Researcher: A loop lysine, with helices nearby, marks this site on a phosphopantetheine-binding protein from Streptomycetaceae. The binder is an antibody Fv, numbered sequentially along each chain.

Target: MSQGQLSNSAERPVEEVAELWTALLHRKSVPHDVSFIELGGDSLLIIALLEEIEGRFGVYLEAEEVLEDLTVTGIATAIAGARQAG

Starting design: VH: EVQLVESGGGLVQPGGSLRLSCAASGFTFRYSLMNWVRQAPGKGLEWVGEIWAALPGDTTHYAESVKGRFTISRDDSKNSLYLQMNSLKTEDTAVYYCARFPPASGIGGPDIVNMAPWGQGTTVTVSS VL: DIVMTQTPLSLSVTPGQPASISCKSSQSLQDFYGDTVLNWVLQKPGQSPQRLIYEVSKRDSGVPDRFSGSGSGTDFTLKISRVEAEDVGVYYCMQMLTLTTFGQGTKLEIK

A model of the two together, with the target as the first chain:
Amino acid sequence: MSQGQLSNSAERPVEEVAELWTALLHRKSVPHDVSFIELGGDSLLIIALLEEIEGRFGVYLEAEEVLEDLTVTGIATAIAGARQAG
Amino acid sequence: EVQLVESGGGLVQPGGSLRLSCAASGFTFRYSLMNWVRQAPGKGLEWVGEIWAALPGDTTHYAESVKGRFTISRDDSKNSLYLQMNSLKTEDTAVYYCARFPPASGIGGPDIVNMAPWGQGTTVTVSS
Amino acid sequence: DIVMTQTPLSLSVTPGQPASISCKSSQSLQDFYGDTVLNWVLQKPGQSPQRLIYEVSKRDSGVPDRFSGSGSGTDFTLKISRVEAEDVGVYYCMQMLTLTTFGQGTKLEIK
Repeated sequence: MSQGQLSNSAERPVEEVAELWTALLHRKSVPHDVSFIELGGDSLLIIALLEEIEGRFGVYLEAEEVLEDLTVTGIATAIAGARQAG
Repeated sequence: EVQLVESGGGLVQPGGSLRLSCAASGFTFRYSLMNWVRQAPGKGLEWVGEIWAALPGDTTHYAESVKGRFTISRDDSKNSLYLQMNSLKTEDTAVYYCARFPPASGIGGPDIVNMAPWGQGTTVTVSS
Repeated sequence: DIVMTQTPLSLSVTPGQPASISCKSSQSLQDFYGDTVLNWVLQKPGQSPQRLIYEVSKRDSGVPDRFSGSGSGTDFTLKISRVEAEDVGVYYCMQMLTLTTFGQGTKLEIK
């Protein structure tokens, strides 16, 4: 668990982030623990991803935080953490 | 609640045109891979085409049977999906469904993101 | 194009008995990361299709546990452990690896 809390998926928007992955990468299957870049993401798509996270989920994530674990699971965890920090 | 409602079906002569609409609600339409599927009378399901989310731009694909004659488009501000059908043939007679096919993913229980709703369908009849 | 072949095309089952439907694809449905994009869809009489199973074996919300999916590569199976009257309809397998393709459908009837 990347945020140091063992929690169920109800607190992290894993499926919503996975749908964002499919939208940006045009993939019908998205492994949750494989990096966005390994799946074909580039710097332009990462910018789009950050913009969608702010607009869709209402949170701002620091670039270095995002780049630490740029996976569906990593980003879902970061969103949950940002919502709790408020 | 997730809903898809098709409209615009009707009777049209061969060679004619018709535009179908699908109104979506209850999910994030702009992220969704959307599909048209049809079913001729007494026959099975046939995929017509798909349109990917607008990020980074629209990408459409079509079944060979309709390529060049049908065009799928979307309007994310209206949560609407469209199917423009030109040069219609009698074999295009079918019930047309819009459908959302959410991504396959590894771990996670069912929730609203994983719902795969189909609309009620709209009937297109191509006949002299 | 990936061809999906279902057997049988028609099935009559006594209530309470098991049913099994086979689906074969013309090529492997497994992607590079090991995920398999194979779904099962049911169309009940007079209704729109509805997804039952996604990713080979995962049940959609509200689908009874008497439905189970299995398989890998090119060979997939949908099983109903005890058929009930409400299970009548046409069952389709559906691949999404390359575009989208349906099998021919299997009509399930109660006998």

Modeller: Every structure and outcome here is computed, with nothing measured. That lysine, target K28, meets both antibody chains, while the heavy chain also covers acidic helical residues, including target E15, E19 and E52.

Researcher: Heavy-chain L55→P / light-chain Y33→R would impair recognition. True?

Modeller: True, predicted recognition suffers. The leucine lies against target L24 and E52 and bonds through its backbone to H26; the tyrosine covers target P31, V34 and L39. The variant has no reliable placement, so neither mutation can be singled out.

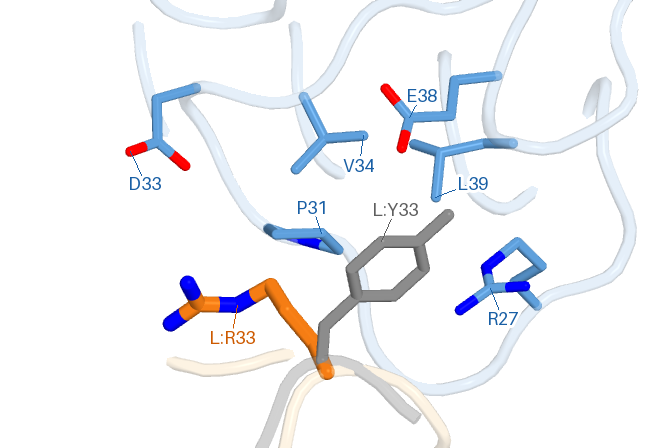
Light-chain Y33→R overlaid on the earlier pose, with the old side chain gray, the new orange, and target residues including P31, V34 and L39 blue. Dashes in these pictures mark polar contacts in a single prediction; the text counts only contacts that most of the models share.

Researcher: Does light-chain D31→H / D35→V improve binding?

Modeller: No, predicted binding worsens. Both aspartates hydrogen-bond to target S29. The new arrangement is uncertain, but a valine side chain cannot supply such a bond.

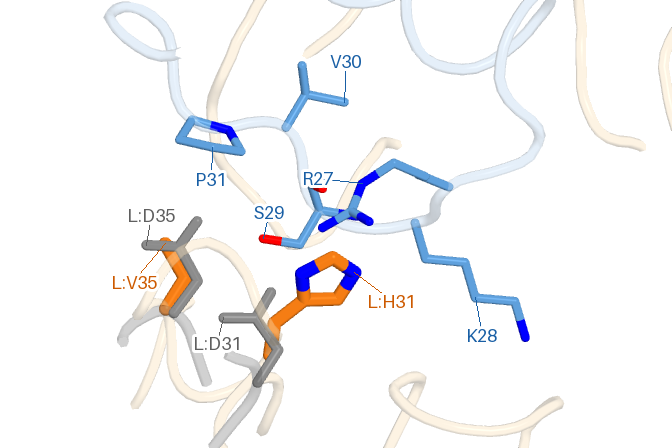
Light-chain D31→H / D35→V overlaid on the earlier pose near target S29.

Researcher: Does heavy-chain R100→E / S105→G reduce binding?

Modeller: Yes, in the prediction. The arginine forms a salt bridge with target E19, while the serine grazes target V30 and H32. No dependable complex emerges; replacing attraction to E19 with repulsion is a plausible cause.

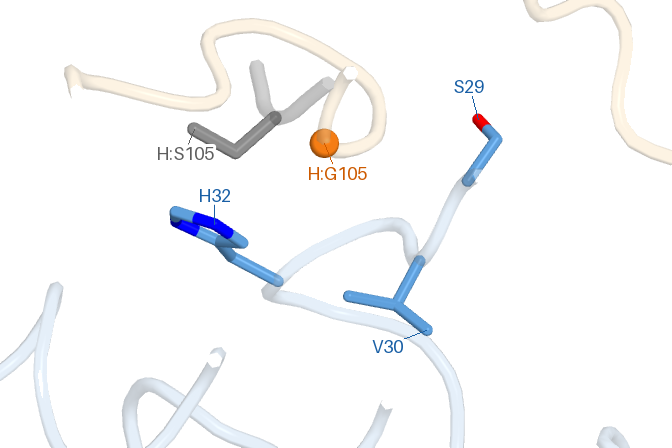
Heavy-chain S105→G beside target S29, V30 and H32.

Researcher: Is binding lost with light-chain D31→N / T100→W?

Modeller: Yes, predicted binding declines. The aspartate bonds to target S29, and the threonine just reaches target K28. Tryptophan might crowd that loop, but the variant's contacts are unresolved.

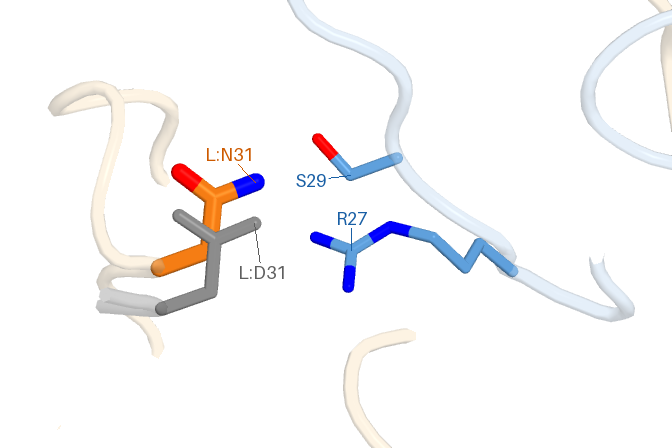
Light-chain D31→N overlaid on the earlier pose near target R27 and S29.

Researcher: Is heavy-chain Y31→R / light-chain M96→D worth pursuing?

Modeller: No, it is predicted to bind worse. The tyrosine rests on target E19, L20, A23 and R56 and bonds to E52; the methionine lies against target K28. Charged replacements may suit this packing poorly, though no clear pose confirms it.

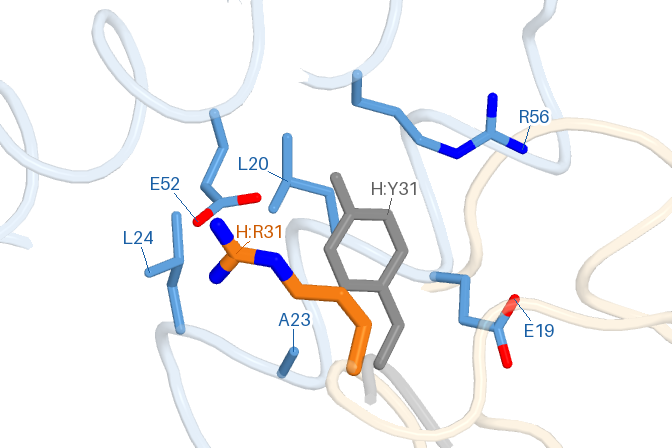
Heavy-chain Y31→R overlaid on the earlier pose near target L20, E52 and R56.

Researcher: Tell me what heavy-chain Y31→N / D111→N / light-chain V37→D does to affinity.

Modeller: Predicted affinity stays about level, so the start remains the best design so far. Heavy-chain N31 keeps only target A23, heavy-chain N111 leaves target E15, and light-chain position 37 brushes target K28 instead of S29. Removing an acid near E15 may offset the lost tyrosine packing.

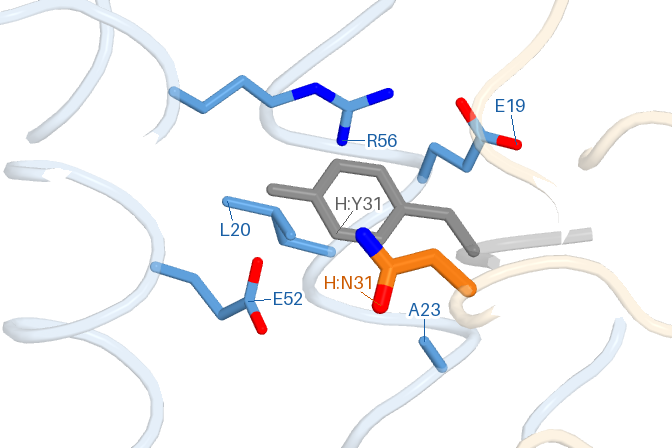
Heavy-chain Y31→N beside target E19, A23 and E52.

Researcher: Heavy-chain L55→F / light-chain Y33→K would impair recognition. True?

Modeller: True, modelled recognition weakens, and the antibody cannot be placed reliably. Phenylalanine may fit poorly where leucine meets target L24, or lysine may suit the nonpolar target P31 and L39 less than tyrosine does.

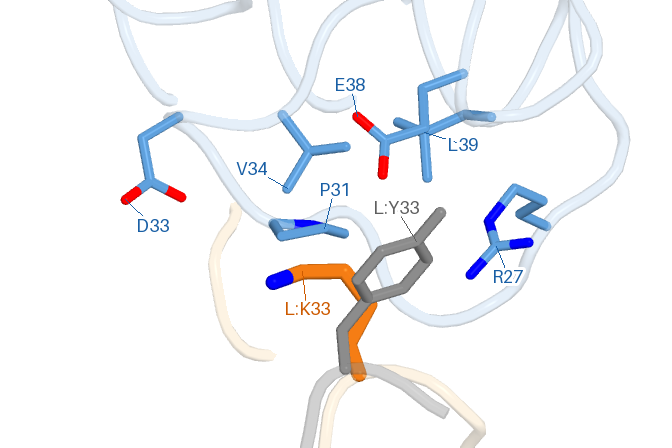
Light-chain Y33→K overlaid on the earlier pose near target P31 and L39.

Researcher: Does heavy-chain A53→S / D58→A / D111→S improve binding?

Modeller: Yes, predicted binding improves greatly, making this the best design so far. Heavy-chain S53 keeps target A23 and adds a backbone hydrogen bond to target H26, which heavy-chain A58 now grazes and T59 leans against. Heavy-chain S111 removes the like charge beside target E15. That relief and the new packing probably outweigh hydrogen bonds lost from heavy-chain S32 and L55 and light-chain D31, but no mutation is isolated.

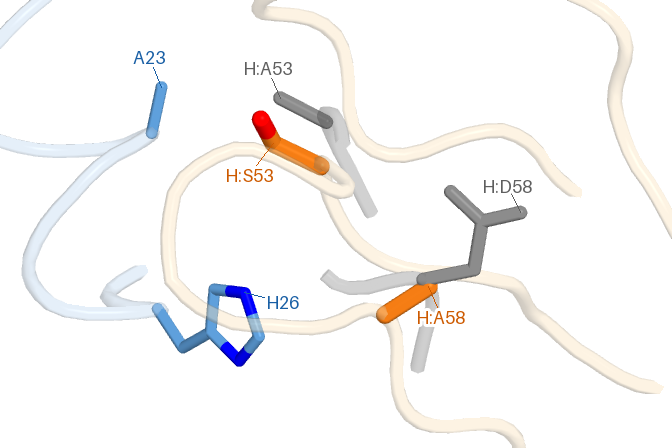
Heavy-chain A53→S / D58→A beside target A23 and H26.

Researcher: From that design, does heavy-chain T28→N / L55→E / G109→Y reduce binding?

Modeller: Yes, predicted binding falls sharply, with no trustworthy pose. Beforehand, the threonine bonds to target R56, the leucine meets target L24 and E52, and the glycine skims target E15 and E19. Glutamate could repel E52, and tyrosine could crowd the helix.

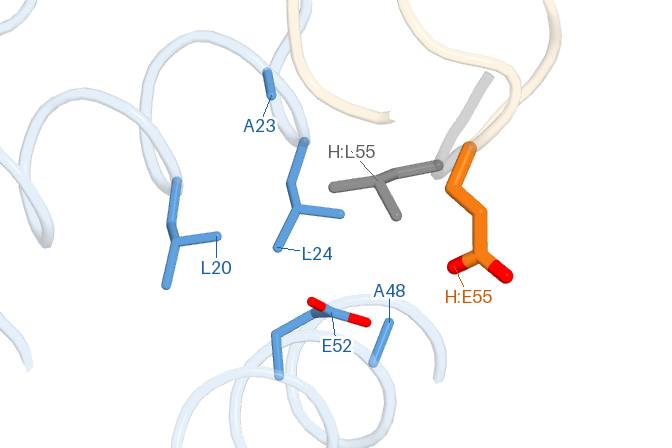
Heavy-chain L55→E beside target L24 and E52.

Researcher: Is binding lost with light-chain F32→E / V37→F?

Modeller: No, predicted binding strengthens, and both mutations join the best design so far. Neither old residue touches the target steadily. Now the glutamate grazes target R27, the new ring rests against target K28 and S29, and light-chain D31 regains its bond to S29. Fuller packing and complementary charge may both help.

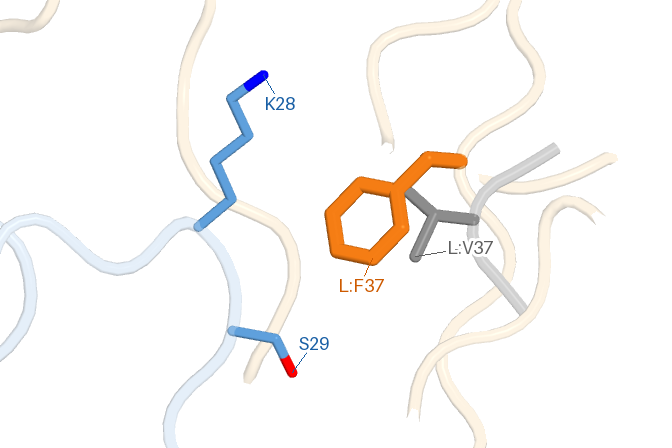
Light-chain V37→F beside target K28 and S29.

Researcher: Is adding heavy-chain L33→E / T59→H / I107→V worth pursuing?

Modeller: No, it is expected to bind worse. Glutamate replaces leucine's packing against target K28 with a salt bridge, but light-chain M96 loses its packing there and light-chain L99 its backbone bond. Histidine gives up threonine's hold on target H26, and valine meets target E15 instead of A18. The new charge pairing apparently cannot repay these losses.

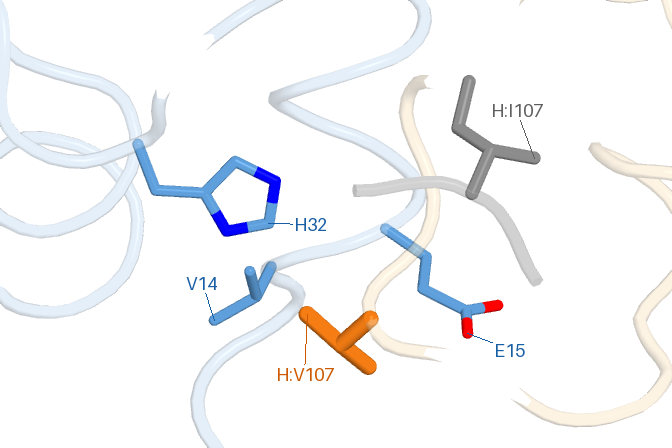
Heavy-chain I107→V near target V14, E15 and H32, with the old binder overlaid on the new pose.

Researcher: Tell me what heavy-chain P56→R / light-chain Y33→R does to affinity.

Modeller: It lowers predicted affinity greatly. The proline nestles against target L24 and H26, and the tyrosine against target P31 and L39. Long, charged arginines probably suit these patches poorly, although their placement is unknown.

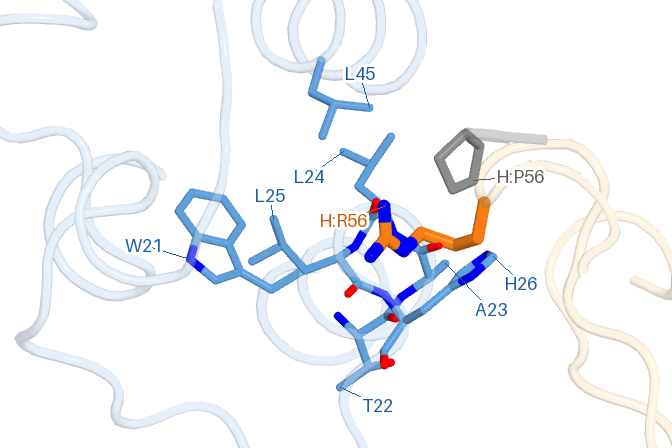
Heavy-chain P56→R overlaid on the earlier pose near target L24 and H26.

Researcher: Heavy-chain T28→S / L55→A / S111→N would impair recognition. True?

Modeller: True, predicted recognition is far poorer. The new serine keeps the bond to target R56, and asparagine bonds to target E16 instead of E15. Alanine gains a backbone bond to target H26 but loses leucine's packing against L24 and E52, while heavy-chain R30 loses its salt bridge to target E52. Added hydrogen bonds seem a poor substitute.

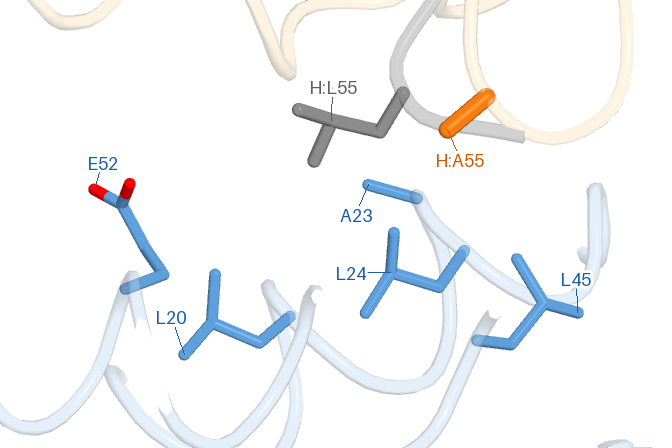
Heavy-chain L55→A beside target L24 and E52.

Researcher: Does heavy-chain L33→D / light-chain Y33→M improve binding?

Modeller: No, computed binding is much worse. Aspartate bonds to target H26, abandoning leucine's contact with K28. Methionine keeps target P31 but trades L39 for S29. Heavy-chain W52 also leaves target R27 and K28, suggesting a looser grip on the loop.

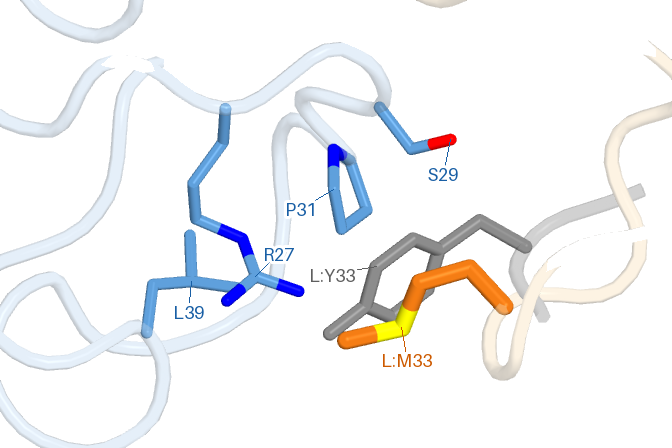
Light-chain Y33→M beside target S29, P31 and L39.

Researcher: Does light-chain Y33→S / F37→L reduce binding?

Modeller: No, predicted binding holds, though neither mutation is carried forward. Serine only skims target S29, V30 and P31, losing tyrosine's packing, while leucine keeps target K28 but not S29. A new salt bridge from light-chain E32 to target R27 may compensate, so neither ring appears essential.

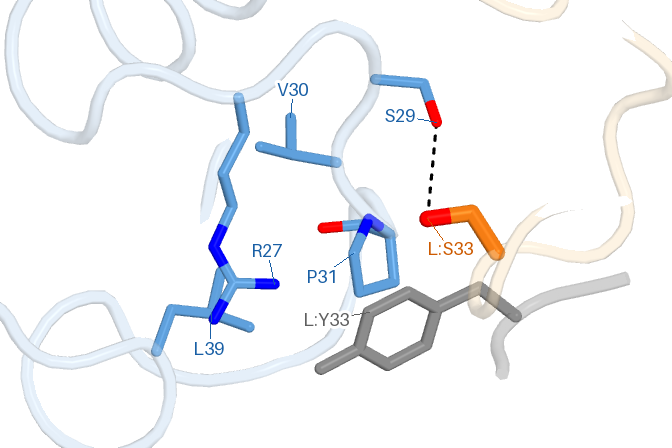
Light-chain Y33→S beside target S29, V30 and P31.

Researcher: Is binding lost with heavy-chain Y31→I / light-chain Y33→V / L97→F?

Modeller: Yes, modelled binding declines. Isoleucine retains target E19, L20 and A23 but loses the hydrogen bond to E52. Valine trades target L39 for V30, and phenylalanine, like the leucine before it, hardly reaches target K28. Heavy-chain L55 and T28 also lose their helix contacts, which may contribute.

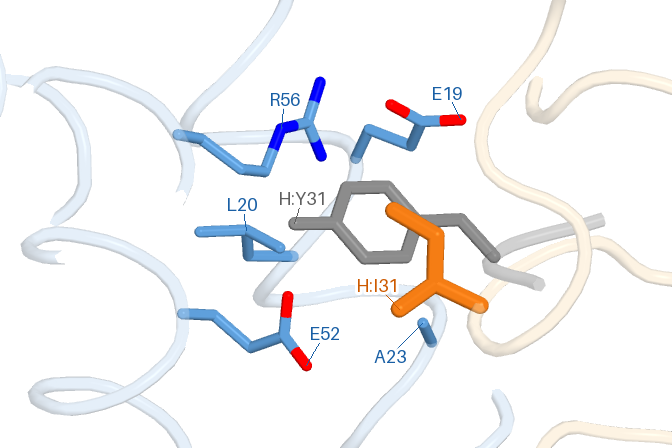
Heavy-chain Y31→I beside target L20, A23 and E52.

Researcher: Which design is best overall?

Modeller: The one with heavy-chain A53→S / D58→A / D111→S and light-chain F32→E / V37→F. It is predicted to bind far better than the start, with a confidently modelled interface.

Its sequence: VH: EVQLVESGGGLVQPGGSLRLSCAASGFTFRYSLMNWVRQAPGKGLEWVGEIWSALPGATTHYAESVKGRFTISRDDSKNSLYLQMNSLKTEDTAVYYCARFPPASGIGGPSIVNMAPWGQGTTVTVSS VL: DIVMTQTPLSLSVTPGQPASISCKSSQSLQDEYGDTFLNWVLQKPGQSPQRLIYEVSKRDSGVPDRFSGSGSGTDFTLKISRVEAEDVGVYYCMQMLTLTTFGQGTKLEIK

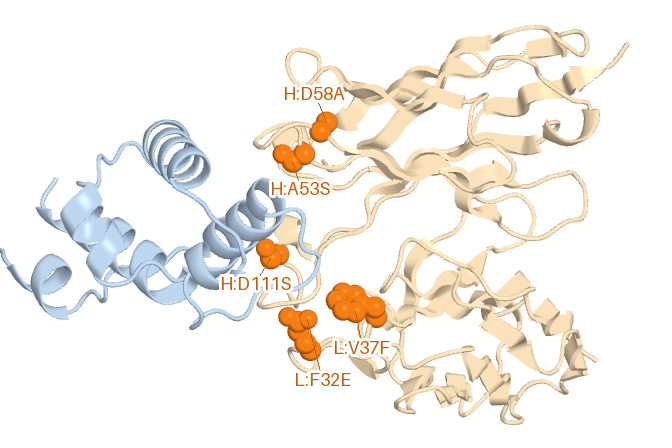
The whole final complex, with the target pale blue, the binder pale orange and the mutated side chains as orange spheres.

Researcher: What does this target want from a binder?

Modeller: The predictions favor enclosing target K28 with nonpolar side chains, here heavy-chain L33 and W52 and light-chain F37 and M96, supported by backbone hydrogen bonds. They favor light-chain aspartates at 31 and 35 for target S29, and compact heavy-chain S53, P56 and T59 around target H26.

On the helices, they favor heavy-chain L55 against target L24, heavy-chain Y31 reaching target E52, and heavy-chain R30 and R100 pairing with target E52 and E19. Near target E15, they favor a small, neutral residue at heavy-chain 111.

Because the mutations come in groups, individual preferences remain inferences. The predictions argue against acids at heavy-chain 33 or 100, replacing heavy-chain L55, and positive charges at heavy-chain 56 or light-chain 33.